# Mutating a nanobody against a Pedobacter short chain dehydrogenase

The target was a short chain dehydrogenase from Pedobacter.

Target sequence: MTLEKNTLAVVLNGSSLQGITAAKNLIHQYNRVLLVGHDRTELKAAMTEIAKQCPADKILYVEADLTRKSELAKLICLVKDKFGGADYVENCMQIEDATALAAFQTALKAFEEAALNSLQLA

Starting nanobody, numbered sequentially along the chain: QVQLQESGGGLVQAGGSLRLSCAASRSLDDIDYMNWYRQPPGMQRELVATIFPEDYTEYADSVKGRFTISRDRARNTVYLQMNSLKPEDTGVYYCNARDNGLTKWEEKTYWGQGTQVTVSS

The two are predicted to dock like this:
């Protein structure tokens, strides 16, 4: 079964256990799921685990550190240009340091503002 | 870029065996997973088998128990061992490689040229 439109769910910290669990639910609701994380090897392992439950071509991944402005900008461009925006964002980051958390929340807000809302605008 | 070349196809009697090979032009370490597809005469291409990192494998129901996908990392080659062949297994078999990472902002998929398998009664 496939979705009728080209929808995208984005999972931040997608190679984590929480991220993999979220992606396993999201593959039934969205056409594609994009895993965002820091480590290519962990992202590949996460993709393989999720692909046990769906066609593997539904799962994409990208290495990006959203706290870096250049990487955030590139991710926004990727999501908008390739997918027409994200239809859902699942945040699976667990950040204990208060300064790092504030920086991430700023980056997350920027990402959502720029890339999320394709469906709300329609 | 990855170039893929299939070999090992041919004519075989029902119940027989064949081993297909798919040689890659470079290391398979950057490829997320490899597939074998087949296209029966007059039909659409269909997925037969997949091999993932750490050699996890999946198979179409129609070939499960009869076909085995494997790889030789040193030779950059993926194999499809086909046993207990049936006339229904006749078709052109294609090797396919996928990289689902978007670090260079592109999905990448690569196809071989195909190798004919014909299973006679």
């Amino acid at each position: 079964m496939t979705l009728e439109k080209n929808t995208l769910a984005v999972v931040l910290n997608g190679s984590s256990l929480q991220g993999i669990t979220a992606a396993k639910n999201l593959i039934h609701q969205y056409n594609r799921v994009l895993l965002v994380g820091h480590d290519r090897t962990e992202l590949k392992a996460a993709m393989t685990e999720i692909a046990k439950q769906c066609p593997a071509d539904k799962i994409l991944y990208v290495e990006a550190d959203l706290t870096r402005k250049s990487e955030l900008a590139k991710l926004i461009c990727l999501v908008k240009d390739k997918f027409g925006g994200a239809d859902y964002v699942e945040n699976c980051m667990q950040i204990e340091d208060a300064t790092a958390l504030a920086a991430f929340q700023t980056a997350l807000k920027a990402f959502e503002e720029a890339a999320l809302n394709s469906l709300q605008l329609a | 870029q990855v170039q893929l070349q299939e070999s090992g196809g041919g004519l075989v009697q029902a119940g027989g065996s064949l081993r297909l090979s798919c040689a890659a032009s470079r290391s398979l370490d950057d490829i997320d997973y490899m597939n074998w597809y087949r296209q029966p005469p007059g039909m659409q291409r269909e997925l037969v088998a997949t091999i993932f990192p750490e050699d996890y494998t999946e198979y179409a129901d129609s070939v499960k128990g009869r076909f085995t996908i494997s790889r030789d990392r040193a030779r950059n080659t993926v194999y499809l061992q086909m046993n207990s062949l049936k006339p229904e297994d006749t078709g052109v078999y294609y090797c396919n490689a996928r990289d689902n990472g978007l670090t260079k902002w592109e999905e990448k998929t690569y196809w071989g040229q195909g190798t004919q398998v014909t299973v006679s009664s």

All structures and outcomes here were computed by a structure prediction model, not measured, and real binding may differ.

## Candidate 1: D99→P

D99→P, in CDR3 of the starting nanobody, made the modelled interaction much weaker. The aspartate had formed a salt bridge with target R40, and with proline the nanobody could not be placed reliably on the target. Proline removes the charge and also restricts the backbone, so either effect may have contributed. The starting design remained the current lead.

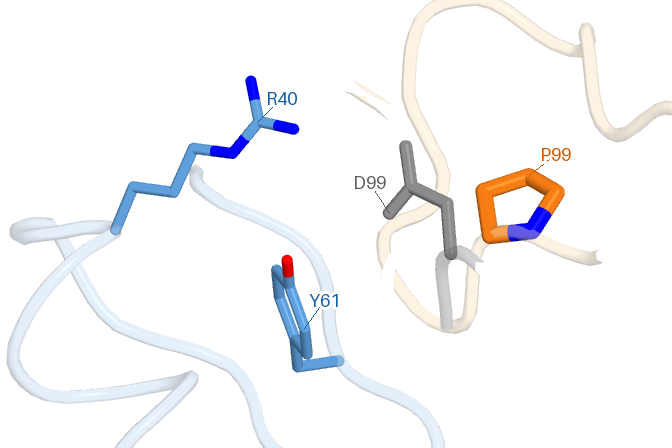
D99→P is shown with the old side chain in gray, the new one in orange, and target R40 and Y61 in blue. These views use one predicted model apiece and draw its polar contacts as dashes; the text follows the consensus of the predictions, so the two can differ.

## Candidate 2: D99→Y

With D99→Y at the same CDR3 position, predicted affinity decreased. Tyrosine only grazed target R40 and Y61, where aspartate had paired with the arginine. Elsewhere, binder R98 gained contact with target D57, while binder F52 lost contact with target A56. Both replacements of D99 removed the salt bridge and both were set aside, which suggested that the negative charge mattered.

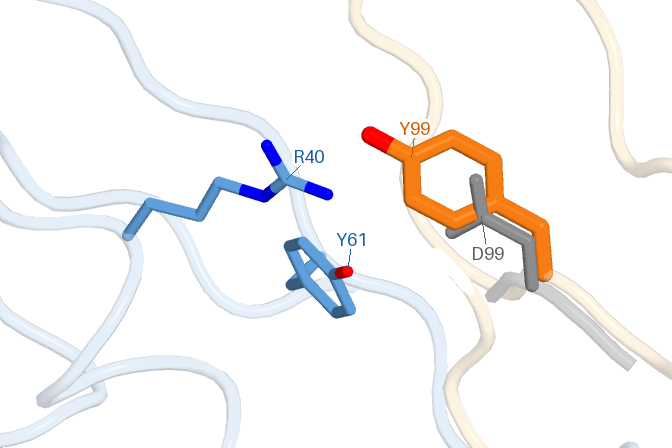
D99→Y is shown beside target R40 and Y61.

## Candidate 3: N100→L

The CDR3 mutation N100→L was predicted to be very harmful. Asparagine had rested against target M47, L60 and Y61 and hydrogen-bonded to the backbone of A56 and I59, while its own backbone paired with that of Y61. The leucine variant gave no dependable model of the complex. Leucine is similar in size, but its side chain cannot form hydrogen bonds, so it probably left target backbone groups without a partner.

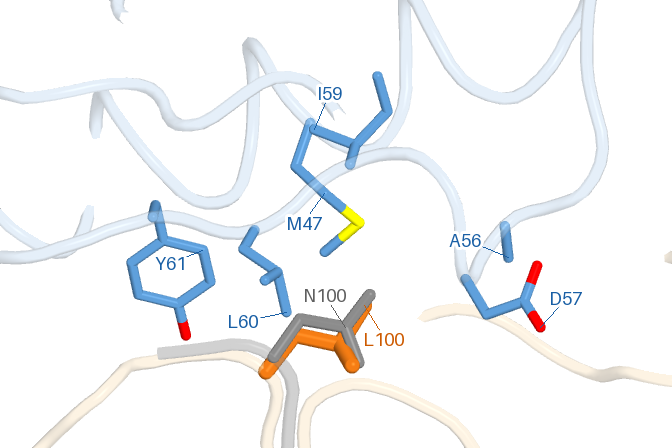
N100→L is shown among target M47, A56, D57, I59, L60 and Y61.

## Candidate 4: Y33→K

Y33→K, in CDR1, sharply decreased predicted affinity. The tyrosine had lain against target A56 and hydrogen-bonded to the backbone of target D57. With lysine, the nanobody's position became uncertain. A flexible, charged chain was presumably a poor substitute for a rigid ring that offers a flat surface and holds its hydroxyl in place.

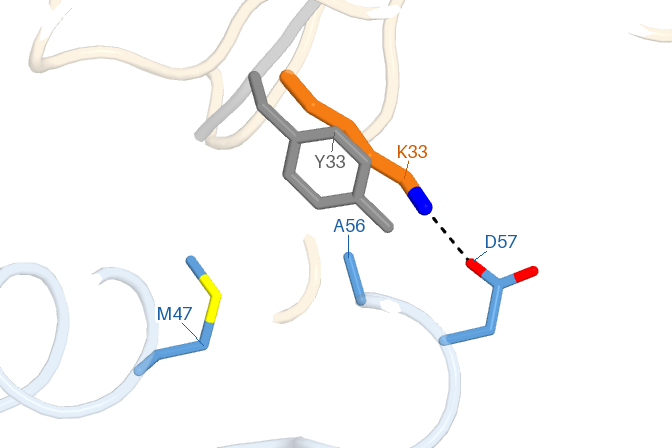
Y33→K is shown with target M47, A56 and D57.

## Candidate 5: F52→D

After F52→D in CDR2, the modelled interaction got weaker. Phenylalanine had covered target T48, A51 and A56, and no trustworthy arrangement emerged for the aspartate variant. These small target residues form a largely nonpolar patch, where a carboxylate would probably shed water without finding a compensating charge. The current lead was still the starting design.

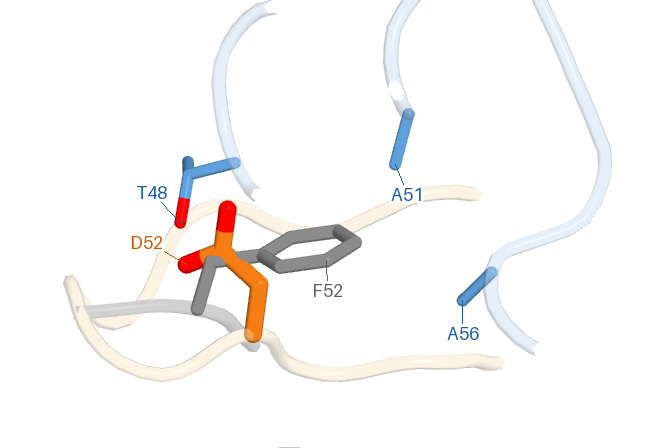
F52→D is shown near target T48, A51 and A56.

## Candidate 6: P53→D

P53→D, one position further along CDR2, increased predicted affinity. Proline had only brushed target T48, whereas aspartate lay against target K44 and formed a salt bridge with it. Binder D32 also gained a salt bridge to target R40, and target T48 gained a hydrogen bond with binder E54 and contact with binder Y56. A backbone hydrogen bond between binder D29 and target K44 was lost.

The likely benefit was that a nearly idle position now complemented a positive charge on the target's helix, although the neighboring adjustments may have helped too. This candidate became the current lead.

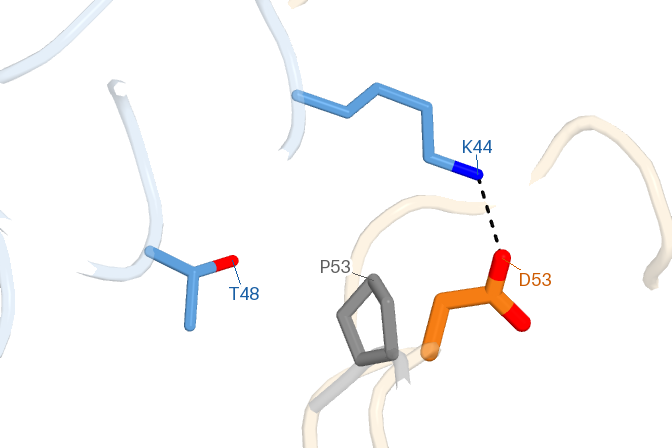
P53→D is shown with target K44 and T48.

## Candidate 7: R98→I

Introducing R98→I into CDR3 weakened the modelled interaction greatly. Arginine had sat close to target R32, an apparently unfavorable pairing of like charges, and isoleucine made no consistent contact with the target. Binder D29 regained its backbone hydrogen bond to target K44, but binder D32 lost its salt bridge to target R40, and binder Y33 lost contact with target M47.

These shifts did not readily explain so large a loss. The arginine may have supported the shape of the binding loops, and it stayed in the current lead.

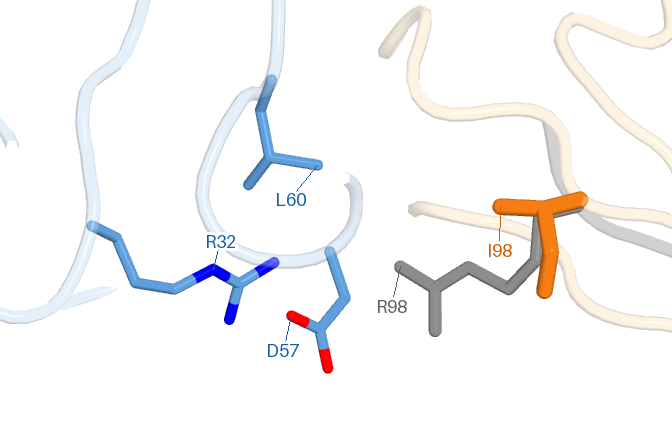
R98→I is shown with target R32, D57 and L60.

## Candidate 8: N100→E

N100→E, in CDR3, brought a large decrease in predicted affinity. Asparagine had hydrogen-bonded to the backbone of target A56 and I59, while the glutamate variant could not be positioned with any certainty. Glutamate is longer and charged, and like leucine it lacks a side-chain hydrogen bond donor. Together, the two results pointed to a need for asparagine's compact, neutral amide.

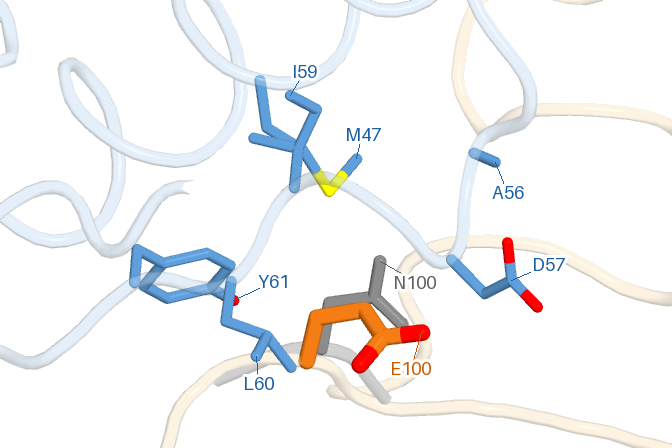
N100→E is shown among target M47, A56, D57, I59, L60 and Y61.

## Candidate 9: L102→Y

The CDR3 mutation L102→Y was predicted to be harmless, with no clear benefit. Tyrosine preserved leucine's contacts with target L60, L78 and F83 and its backbone pairing with Y61, and it also reached target V62. Binder W105 picked up target L75, but binder E107 lost its salt bridge to target R32 and its contact with L60. The hydrophobic patch seemed to accept a larger residue, with gains and losses roughly cancelling. Leucine was retained.

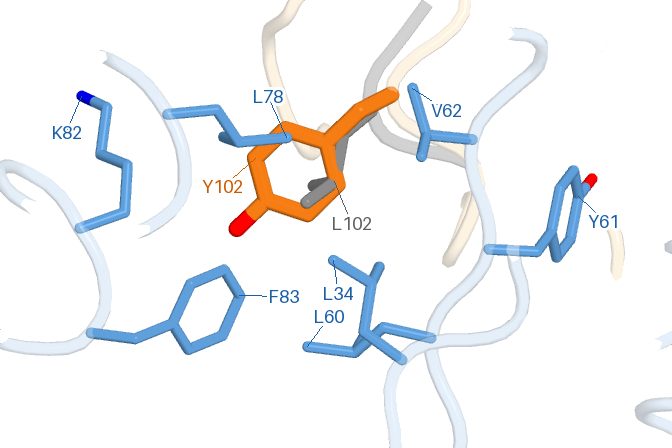
L102→Y is shown with target L34, L60, Y61, V62, L78, K82 and F83.

## Candidate 10: W105→G

With W105→G in CDR3, the modelled interaction got stronger. Tryptophan had leaned on target K74 and L78, while glycine only skimmed L78 and K82. Binder L102 gained contact with target L34, and binder D32 lost its salt bridge to target R40.

The contacts alone did not account well for the improvement. Removing a bulky ring and freeing the backbone may have let the loop seat L102 better in the hydrophobic patch. The mutation joined P53→D in the current lead.

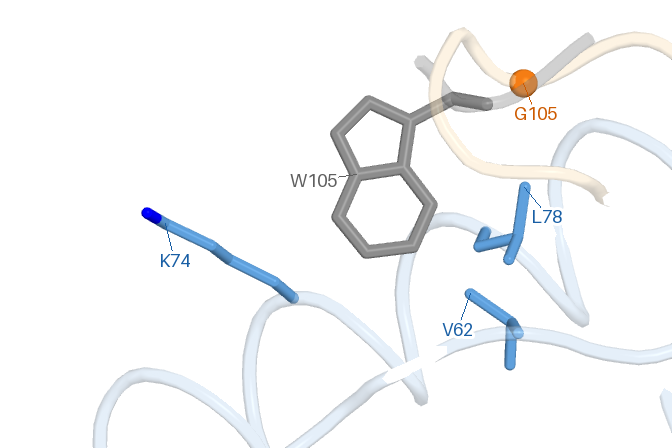
W105→G is shown near target V62, K74 and L78.

## Candidate 11: D30→S

D30→S, in CDR1, left predicted affinity about the same. Both residues made a backbone hydrogen bond with target R40. Such a bond need not depend on the side chain, which probably explained the tolerance. The mutation was not carried forward.

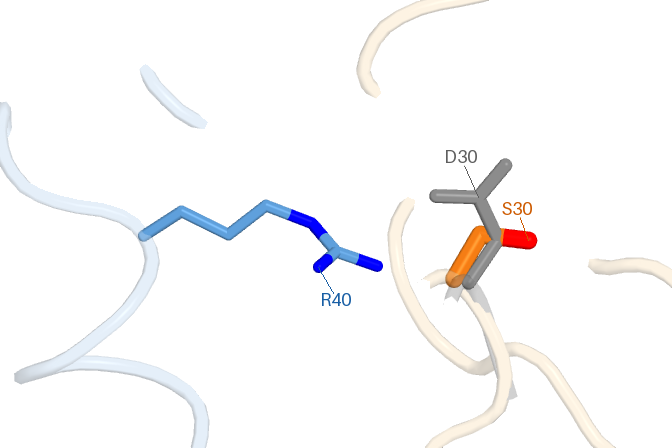
D30→S is shown beside target R40.

## Candidate 12: E54→N/E58→K

The paired CDR2 mutations E54→N/E58→K were predicted to be helpful. At position 54, a hydrogen bond to target T48 gave way to a glancing contact. At position 58, glutamate had hardly reached target A51 and K52, whereas lysine hydrogen-bonded to the backbone of target A51 and C54. Binder F52 and N100 lost contact with target M47, as did binder Y56 with target T48.

Lysine can donate hydrogen bonds to carbonyls exposed at the end of a helix, a plausible source of the gain. Neither mutation was tried alone, however, so the credit belonged to the pair. Both entered the current lead.

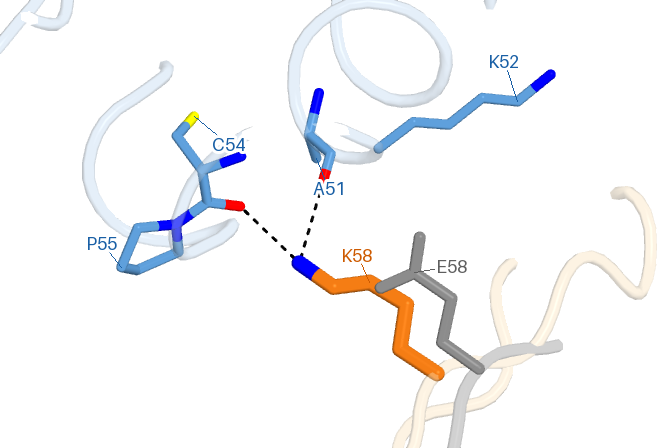
E58→K is shown with target A51, K52, C54 and P55.

## Candidate 13: I31→T

After I31→T in CDR1, the modelled interaction was essentially unchanged. Isoleucine had made marginal contact with target K44, and threonine formed a backbone hydrogen bond with it. Binder T103 also gained a hydrogen bond to target E63. New hydrogen bonds may add little when they replace bonds to water, and the current lead kept I31.

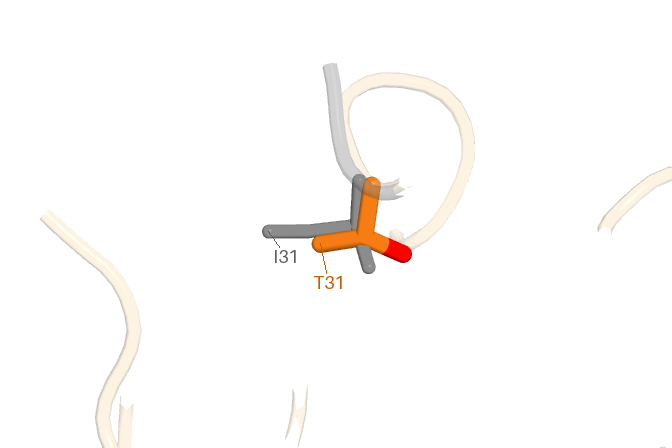
I31→T is shown with no target residue close enough to be drawn.

## Candidate 14: K104→Y

K104→Y, in CDR3, made no appreciable difference to predicted affinity. Neither lysine nor tyrosine engaged the target consistently. The side chain probably faced solvent, even though its loop carried much of the interface. The mutation was not kept.

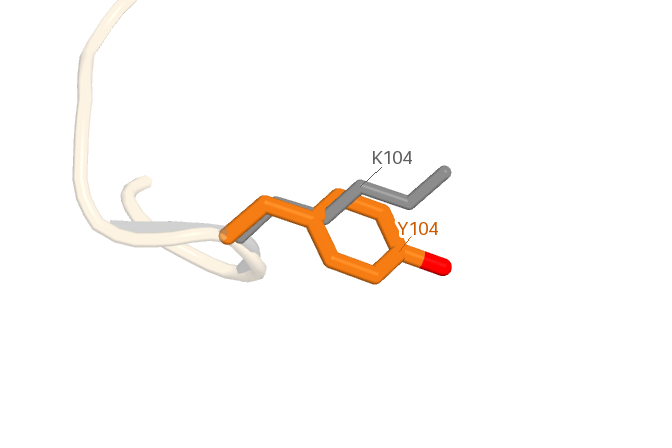
K104→Y is shown without target residues, as none lay near enough to draw.

## Candidate 15: I31→D

The CDR1 mutation I31→D was predicted to be neutral. Like isoleucine, aspartate only brushed target K44, and no salt bridge formed despite the opposite charges. The hydrogen bond between binder T103 and target E63 appeared again. With nonpolar, polar and acidic residues faring alike, position 31 seemed to contribute little, and it was left as isoleucine.

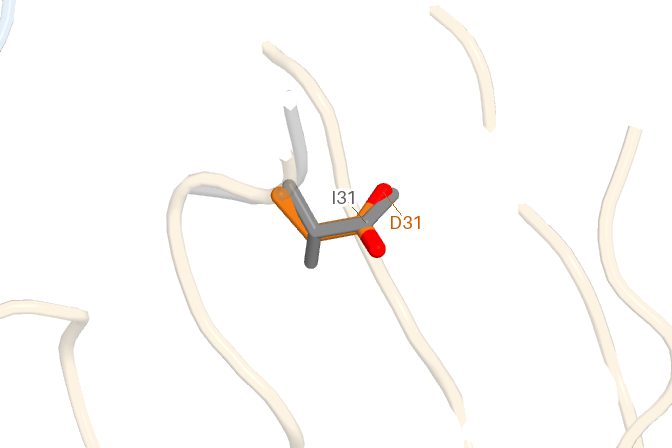
I31→D is shown with no target residue within drawing range.

## Candidate 16: D53→Q/K58→D

Combining D53→Q/K58→D in CDR2 made the modelled interaction far weaker. D53 had formed a salt bridge with target K44, and K58 had hydrogen-bonded to the backbone of target A51 and C54. Neither replacement held a lasting contact. Glutamine lacks the charge to pair with lysine, and aspartate cannot donate hydrogen bonds to carbonyls. Either could have hurt, and their shares could not be separated. The current lead stood.

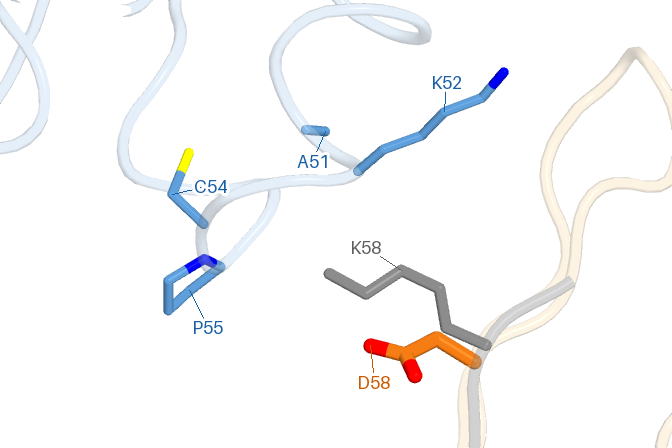
K58→D is shown with target A51, K52, C54 and P55.

## Candidate 17: F52→H

F52→H, in CDR2, was predicted to be harmful. Histidine touched target T48 and hydrogen-bonded to it, but gave up phenylalanine's contacts with target A51 and A56. Binder Y56 regained target T48, and binder N100 regained target M47, without making up the difference. As with aspartate, a more polar residue appeared to suit this patch less well, so F52 stayed.

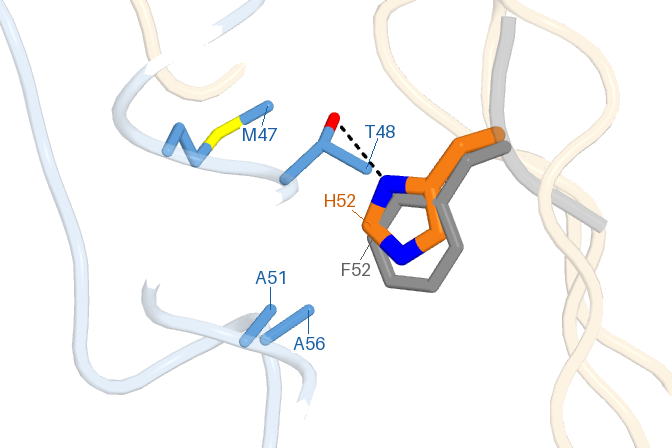
F52→H is shown near target M47, T48, A51 and A56.

## Candidate 18: D30→S

When D30→S was repeated in CDR1, now alongside N54 and K58, predicted affinity again held steady. Aspartate and serine each made only faint contact with target R40, consistent with a peripheral position whose charge mattered little. The mutation was not adopted.

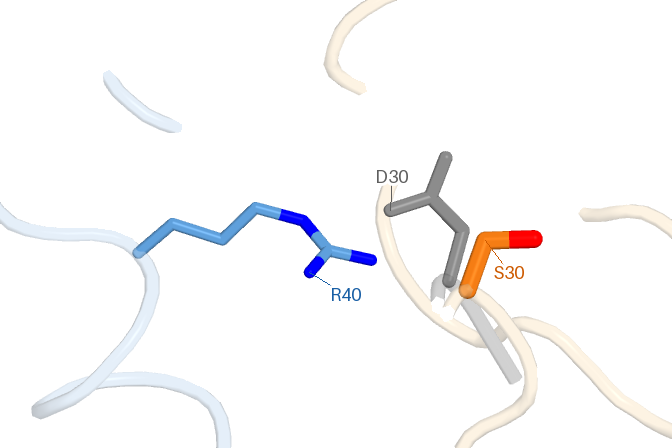
D30→S is shown next to target R40.

## The final design: P53→D/E54→N/E58→K/W105→G

Candidate 12 was the best design overall. Its predicted affinity was much higher than that of the starting nanobody, and its interface was modelled with confidence.

Final sequence: QVQLQESGGGLVQAGGSLRLSCAASRSLDDIDYMNWYRQPPGMQRELVATIFDNDYTKYADSVKGRFTISRDRARNTVYLQMNSLKPEDTGVYYCNARDNGLTKGEEKTYWGQGTQVTVSS

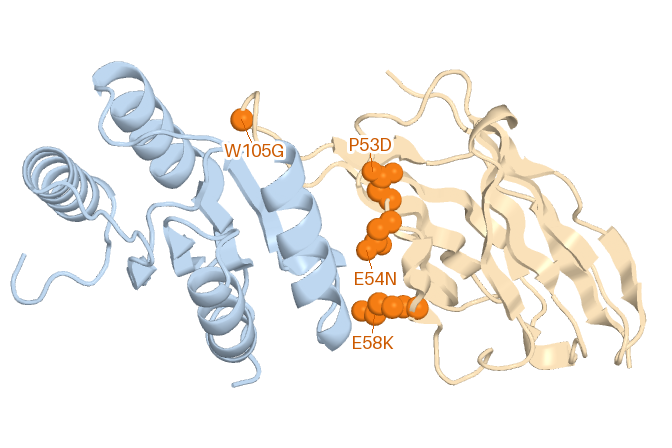
The whole final complex is shown with the target in pale blue, the binder in pale orange, and the side chains that differ from the start as orange spheres.

## What this target wants from a binder

The predictions favored acidic residues facing the target's basic helix, with binder D99 at target R40 and binder D32 and D53 at target K44. Further along, they favored a nonpolar ring at binder position 52 over target T48, A51 and A56, and tyrosine at position 33 beside A56. Binder K58, introduced together with N54, supplied hydrogen bonds to the backbone where that helix ended.

In CDR3, the models favored asparagine at 100 for bonding to the target backbone, and accepted leucine or tyrosine at 102 on the hydrophobic patch around target L60, L78 and F83. Glycine was preferred to tryptophan at 105. Binder E107 paired with target R32 and K82, although it, like D32, was never mutated.

The changes to avoid, according to these predictions, were replacing N100, removing the charge of D99, putting lysine at 33, making position 52 polar, and giving up D53 and K58 together. Exchanging R98 for isoleucine was also strongly disfavored, despite the like charge nearby. Binder positions 30, 31 and 104 tolerated the substitutions tried but offered no predicted gain.